Q: What is the target, and where does the binder sit?

A: The target is bS20, a protein of the bacterial small ribosomal subunit. The binder, a nanobody, lies across a mostly helical surface where basic and polar side chains surround small hydrophobic patches. All structures and outcomes here are computed predictions, not measurements.

Q: The target's sequence is: MPNHKSAEKRERQNKIRNAVNTSNRTRLRSQIRSLRSVIAAGNASEAQTVLSQTVSIIDKAVQKGVLHRNTAARHKARLTVRVNAIAAK

The starting nanobody is: QVQLVESVGGLVQPGDSLRLSCAASGPGSIAYIMAWFRQVPGKEREFVSHIDWDGNANYADSVEGRFTISRDSAKRTVYLQMNTLAPEDTAAYYCAAGNFLFGPLSRPSDYESWGQGTLVTVSS

Backbone model:
């Protein structure tokens, strides 16, 4: 009897955790896409601001286990290079 | 600092529709998640809806099916279409913006910039 109720609780908590993790990953992807859009528009000042915001969010994602450290470093490096390129004109 | 300016609200009758808009300006405003909250005097601000850059929207249960959030990234404007309004929808409506991406984004503390609010009154 107790094991059946415990299994139902674990299944419900797994569904809730999976929904939150999916939302977090989707929003992280959306944030990175918004920075790419600003980069494509060529607005160096806004791109630098959005880059700073994006780096902060990427770092938080690593801290929360949403994103692996190596993936985060790759995203930050690639995005930083692109933003610096439009700032250099 | 992102600046947010809501449209003028209004006085309407039950069953009516009303559309609110919120224009965002300032550095980084295109990248923000935008949200609507509402507040009845004496109560805490209540989540209504949010929308991300890609247009993915979420709604409070009390408004789902009646309200629609949308955005125009070119104009940096978010809209709230409110249909089938009822007296319980009477509140000050606030536009909010933030870049916190973790959690449900349904708490006022999740958002860093706020409009001044606009009153919507649905007559009883």
């Amino acid at each position: 009897m107790p094991n059946h109720k415990s299994a139902e609780k674990r299944e419900r908590q797994n569904k809730i955790r999976n929904a939150v993790n999916t939302s977090n990953r989707t929003r992280l992807r959306s944030q990175i896409r918004s920075l790419r859009s600003v980069i494509a528009a060529g607005n160096a000042s806004e791109a630098q601001t959005v880059l700073s915001q994006t780096v902060s969010i990427i770092d938080k994602a690593v801290q929360k286990g949403v994103l692996h450290r190596n993936t985060a470093a790759r995203h930050k490096a690639r995005l930083t290079v692109r933003v610096n390129a439009i700032a250099a004109k | 600092q992102v600046q947010l300016v809501e449209s003028v609200g209004g006085l309407v009758q039950p069953g009516d529709s009303l559309r609110l808009s919120c224009a965002a300006s300032g550095p980084g405003s295109i990248a923000y998640i935008m949200a609507w909250f509402r507040q009845v005097p004496g109560k805490e601000r209540e989540f209504v809806s949010h929308i991300d850059w890609d247009g993915n929207a979420n709604y409070a249960d009390s408004v789902e099916g009646r309200f629609t959030i949308s955005r125009d990234s070119a104009k940096r404007t978010v809209y709230l279409q409110m249909n089938t309004l009822a007296p319980e929808d009477t509140a000050a409506y606030y536009c909010a913006a933030g870049n916190f991406l973790f959690g449900p984004l349904s708490r006022p503390s999740d958002y860093e910039s706020w409009g001044q609010g606009t009153l919507v009154t649905v007559s009883s």

Numbering runs sequentially along each chain, not by an antibody scheme. Each trial is compared with the reference, the best design so far. What does the binder's G28→H + D54→M + L101→S do?

A: The model finds it less likely to bind. In the reference, D54 in CDR2 forms a salt bridge with target R33, L101 in CDR3 rests against target R27 and I57, and G28 in CDR1 skims the surface. Methionine removes the charge and serine the hydrophobic bulk, but the variant's placement is uncertain, and no single substitution can be blamed.

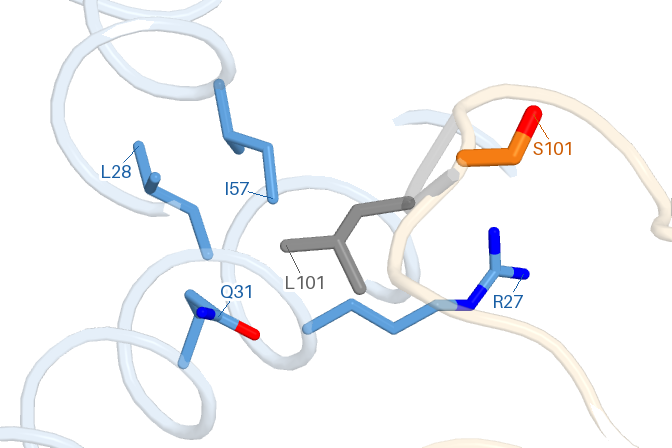
L101→S near target R27 and I57, with the old side chain gray, the new one orange and target residues blue. Each close-up shows one of several predicted models, with close polar atoms joined by dashes; some don't hold up in repeat predictions, and the text doesn't count them.

Q: What about G28→L + Y32→T, both in CDR1?

A: Binding is predicted to be less likely, with no dependable pose. Y32 hydrogen-bonds to target Q53, which the shorter threonine may not reach, while leucine adds bulk where G28 grazes target T49 and V50.

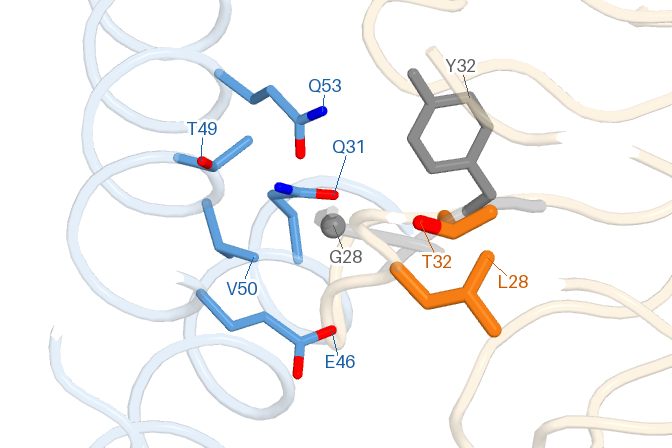
G28→L + Y32→T, laid onto the reference pose, near target T49, V50 and Q53.

Q: And L101→D alone?

A: It is less likely to bind, by the model. Aspartate replaces the nonpolar side chain that meets target R27 and I57. Its own contacts are unresolved, but in this loop it apparently offers too little in return.

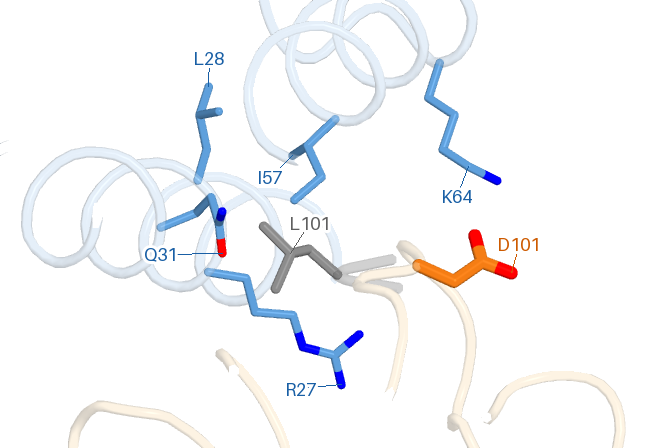
L101→D beside target R27, I57 and K64.

Q: How does W53→F in CDR2 fare?

A: The model makes it more likely to bind, and it becomes the reference. Phenylalanine keeps tryptophan's packing against target R33, S34 and S37 and adds a backbone hydrogen bond with target S30. The smaller ring may let the loop settle closer to the helix.

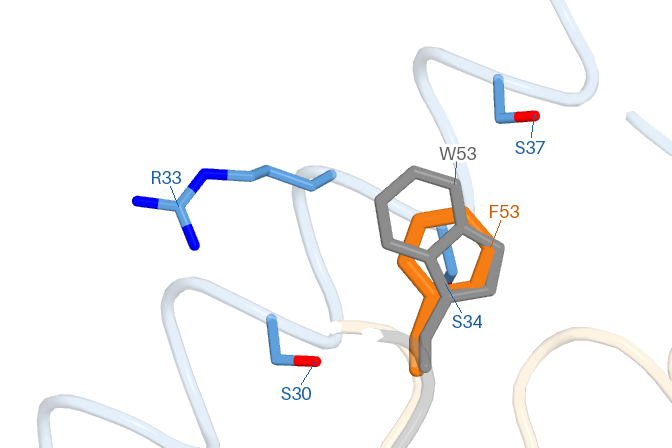
W53→F with target S30, R33, S34 and S37.

Q: What happens with A31→Y + G103→A?

A: Predicted binding becomes far less likely. A31 in CDR1 sits against target V50, and G103 in CDR3 makes backbone hydrogen bonds with target N24 and R27. Larger residues could crowd either spot, though there is no reliable pose to confirm it.

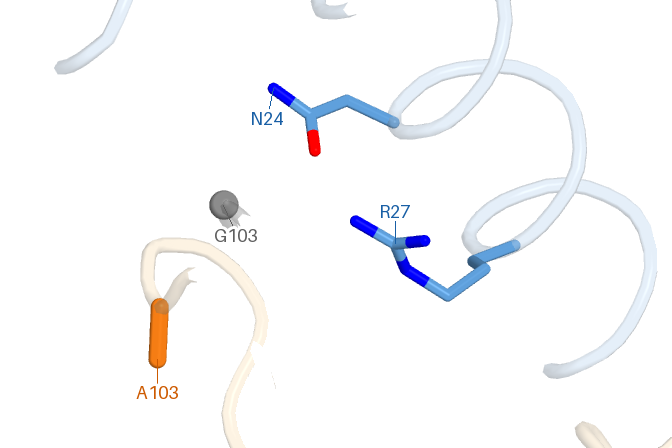
G103→A, laid onto the reference pose, near target N24 and R27.

Q: And I30→W + L101→M + G103→Y?

A: This variant is far less likely to bind, according to the model, which cannot place it firmly. I30 in CDR1 and L101 touch the target only lightly in the reference. Tryptophan may not fit, or tyrosine may disturb G103's backbone bonds to target N24 and R27.

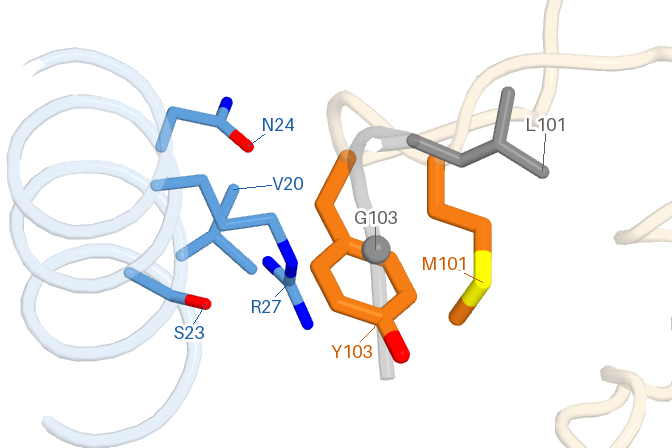
G103→Y + L101→M near target V20, N24 and R27.

Q: What does D54→E + N56→K do in CDR2?

A: It leaves the design less likely to bind in the prediction, and its position unclear. D54 engages target S30 and R33, while N56 brushes target T26. Glutamate keeps the charge but changes its reach, and lysine brings positive charge toward a basic helix; either could hurt.

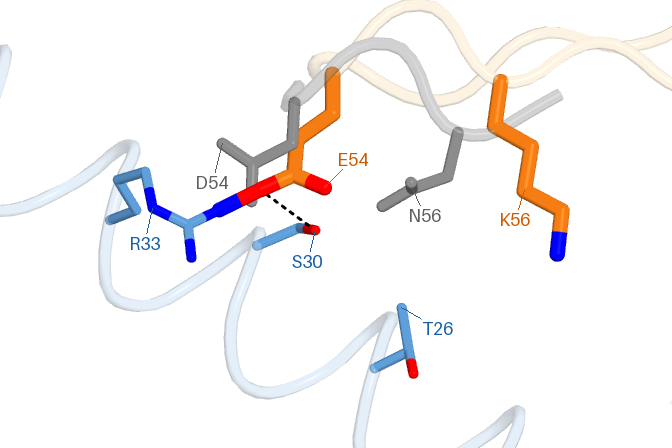
D54→E + N56→K with target T26, S30 and R33.

Q: How about G28→D by itself?

A: By the model, it is far less likely to bind. In this reference G28 makes a backbone hydrogen bond with target E46. The new contacts are uncertain, but this close approach may leave little room for any side chain, and E46 could also repel an acid.

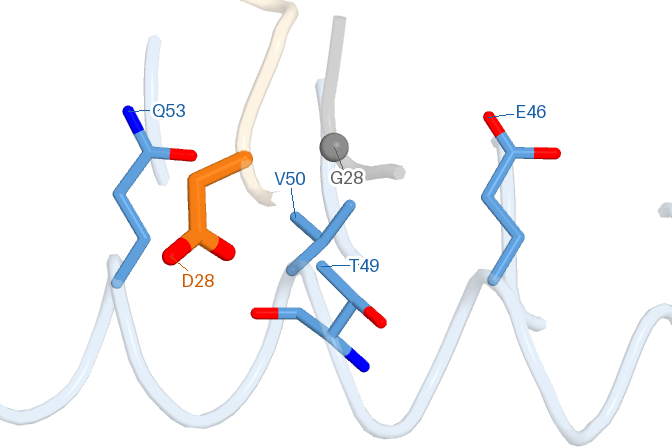
G28→D among target E46, T49, V50 and Q53.

Q: What comes of I30→G + A57→T + N99→D?

A: The design is computed to be far less likely to bind, with no settled pose. I30 grazes the target around V38, N99 in CDR3 just reaches target Q53, and A57 in CDR2 has no consistent partner. Such faint contacts do not explain the drop.

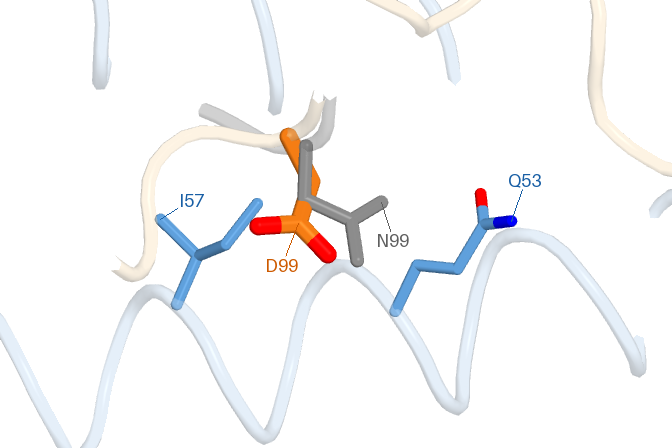
N99→D, laid onto the reference pose, near target Q53 and I57.

Q: And G28→A + N99→S?

A: The model rates it less likely to bind and leaves its placement in doubt. Even a methyl group might upset G28's backbone bond with target E46, although the substitution beside target Q53 could also contribute.

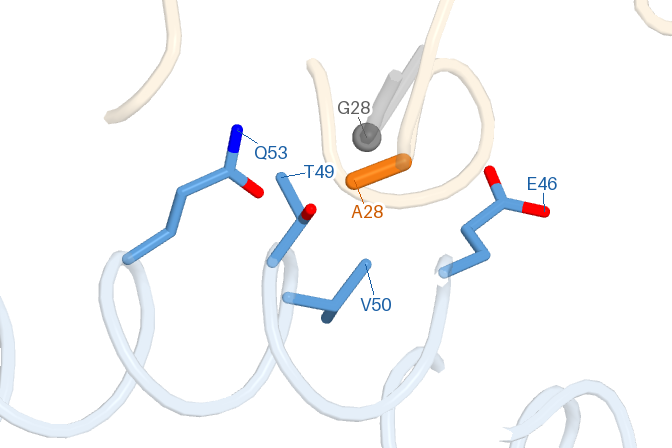
G28→A, laid onto the reference pose, near target E46, T49 and V50.

Q: What about H50→V + L101→F?

A: Binding is less likely, by the model. H50 in CDR2 and L101 both make only glancing contact with target R27. One shrinks and the other gains a ring, but without a trustworthy pose the cause stays open.

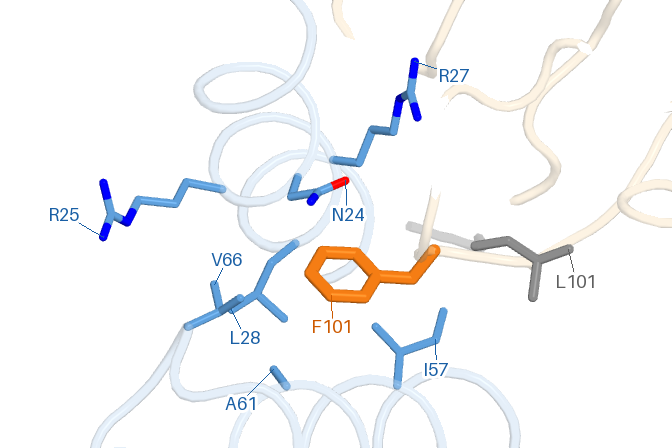
L101→F near target R27, L28 and I57.

Q: How does P27→I + G28→T do in CDR1?

A: It is predicted to be far less likely to bind. P27 leans on target T49, beside G28's bond to target E46. Proline and glycine both have unusual backbone preferences, so replacing them may reshape the loop, though the new arrangement is undetermined.

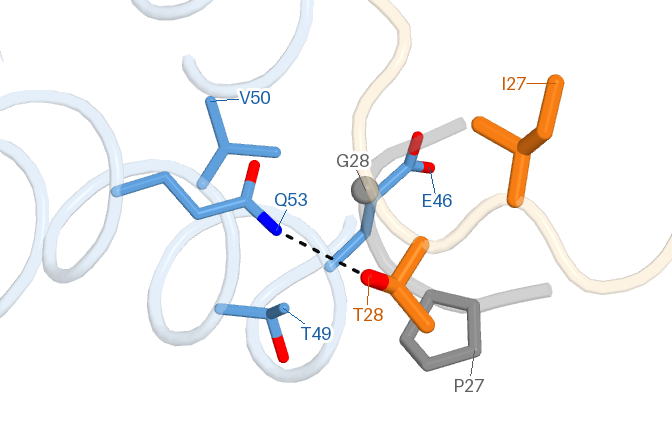
P27→I + G28→T beside target E46, T49 and V50.

Q: And D54→E + F102→R?

A: The model judges it far less likely to bind and finds no clear placement. F102 in CDR3 nestles among target N24, K60, A61, K64 and V66. Arginine would trade that aromatic packing for a positive charge near lysines, while glutamate may disturb D54's bridge to target R33.

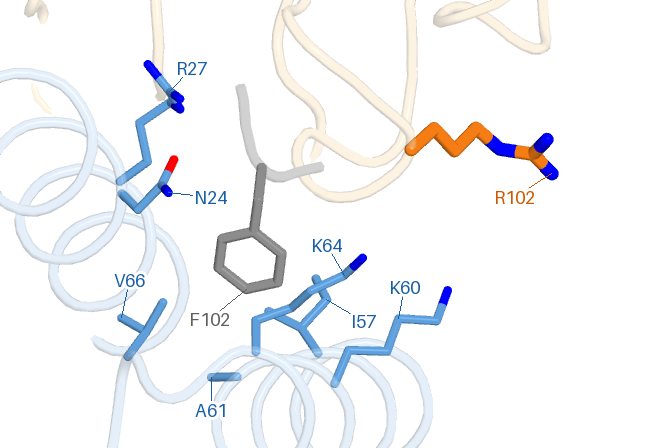
F102→R, laid onto the reference pose, near target K60, A61 and K64.

Q: What does F100→V + L101→D do in CDR3?

A: This pair is far more likely to bind, by the model, and joins F53 in the reference. F100 lay against target N24, R27, L28 and I57; valine meets target R27, Q31 and I57. Where L101 only brushed the target, D101 makes a backbone hydrogen bond with target R27 and a salt bridge with target K60. Since L101→D alone lost ground earlier, it may depend on the smaller neighbor, on F53, or on both.

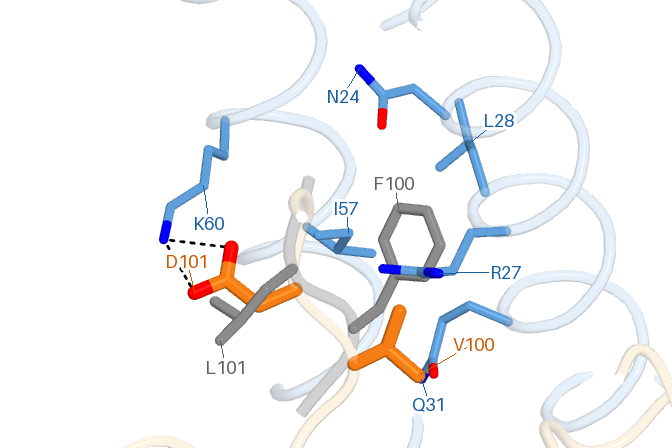
F100→V + L101→D with target R27, Q31, I57 and K60.

Q: What about S29→V + D52→V + N99→R, one in each CDR?

A: Predicted binding is more likely, and all three carry forward. V52 still packs against target S30 but loses aspartate's hydrogen bond, R99 loses asparagine's bond to target Q53, and residue 29 still just grazes target E46. The benefit may be indirect: binder I30 now rests on target V38, N56 meets target T26, and D54 shifts its salt bridge from target R33 to R29.

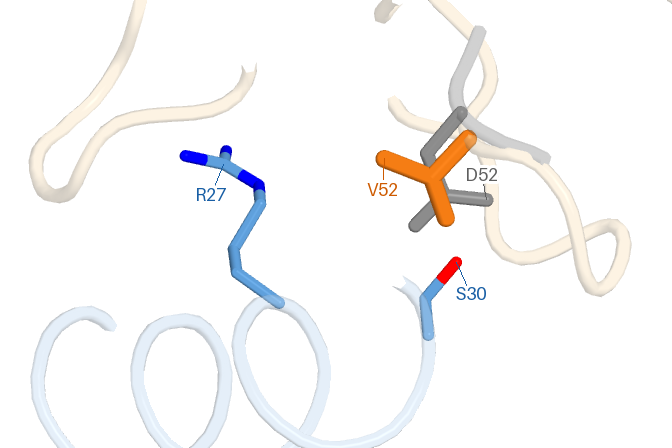
D52→V beside target R27 and S30.

Q: And F53→L + V100→D + G103→N?

A: The model finds this far less likely to bind. D100 gains a salt bridge with target R27 but loses valine's contact with target I57, while N103 keeps the backbone bond to R27. Residue 53 leaves target R33, S34 and S37 for S30 and Q31, and binder D54 loses its bridge and backbone bond. The new charge pair apparently cannot offset those losses.

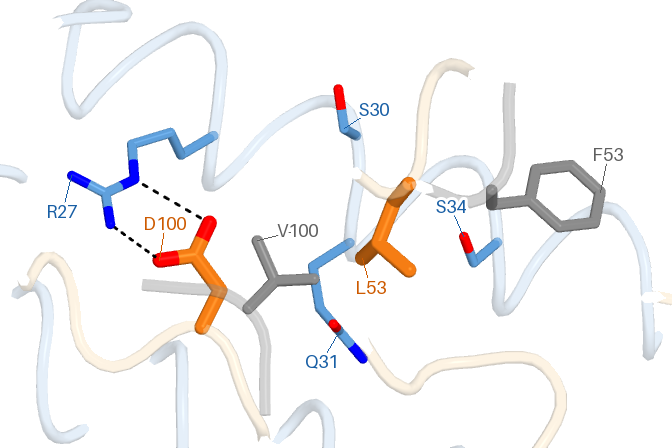
F53→L + V100→D, with the reference laid onto the new pose, near target R27, S30 and Q31.

Q: How does F53→L + D101→Y fare?

A: It is far less likely to bind in the prediction, with no secure pose. It gives up both the ring lying along target R33, S34 and S37 and the acid paired with target K60, and either loss could matter.

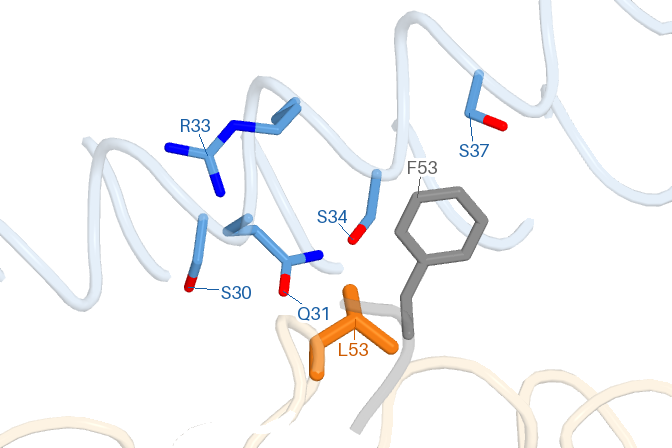
F53→L near target R33, S34 and S37.

Q: What happens with G98→L + L105→D in CDR3?

A: By the model, it is more likely to bind, and it becomes the reference. L105 simply packed against target R27; aspartate keeps that contact, adds a salt bridge to it, and hydrogen-bonds with the target loop at N21 and T22. Binder F47 and H50 also reach target V20. Residue 98 has no steady contact before or after, but may help shape CDR3, so the credit cannot be divided.

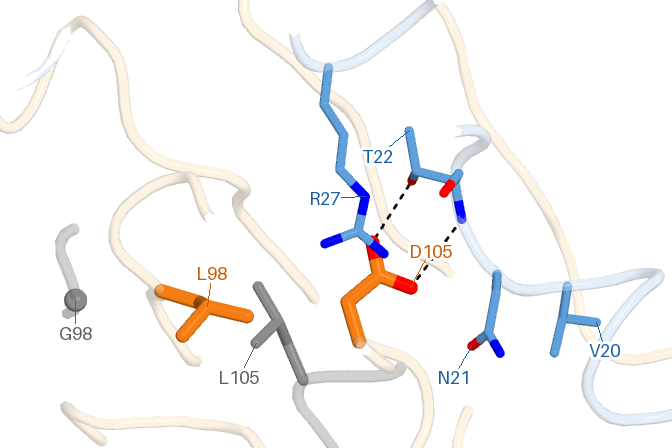
G98→L + L105→D with target V20, N21, T22 and R27.

Q: Which design is best overall?

A: The one carrying S29→V + D52→V + W53→F + G98→L + N99→R + F100→V + L101→D + L105→D. It has a confidently modelled interface and is predicted to be far more likely to bind than the start.

Its sequence is: QVQLVESVGGLVQPGDSLRLSCAASGPGVIAYIMAWFRQVPGKEREFVSHIVFDGNANYADSVEGRFTISRDSAKRTVYLQMNTLAPEDTAAYYCAALRVDFGPDSRPSDYESWGQGTLVTVSS

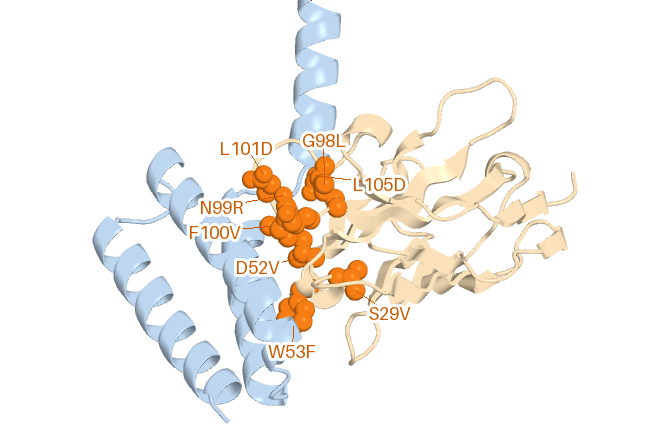
The final complex, with the target pale blue, the binder pale orange and the substituted side chains as orange spheres.

Q: So what does this target want from a binder?

A: The predictions favor well-placed acids facing its basic residues: binder D101 at target K60, D105 at target R27 and D54 at target R33. They also favor phenylalanine at binder position 53, along target R33, S34 and S37, and at 102, against target I57, K60 and A61, with a compact hydrophobic residue at 100.

They favor keeping binder G28 and G103: every variant replacing either fares worse, though only G28→D isolates the effect. They also lean against combinations that remove the ring at 53 or 102 or replace D54. Charge alone is not enough, since the favored acids come with the neighboring hydrophobic packing preserved.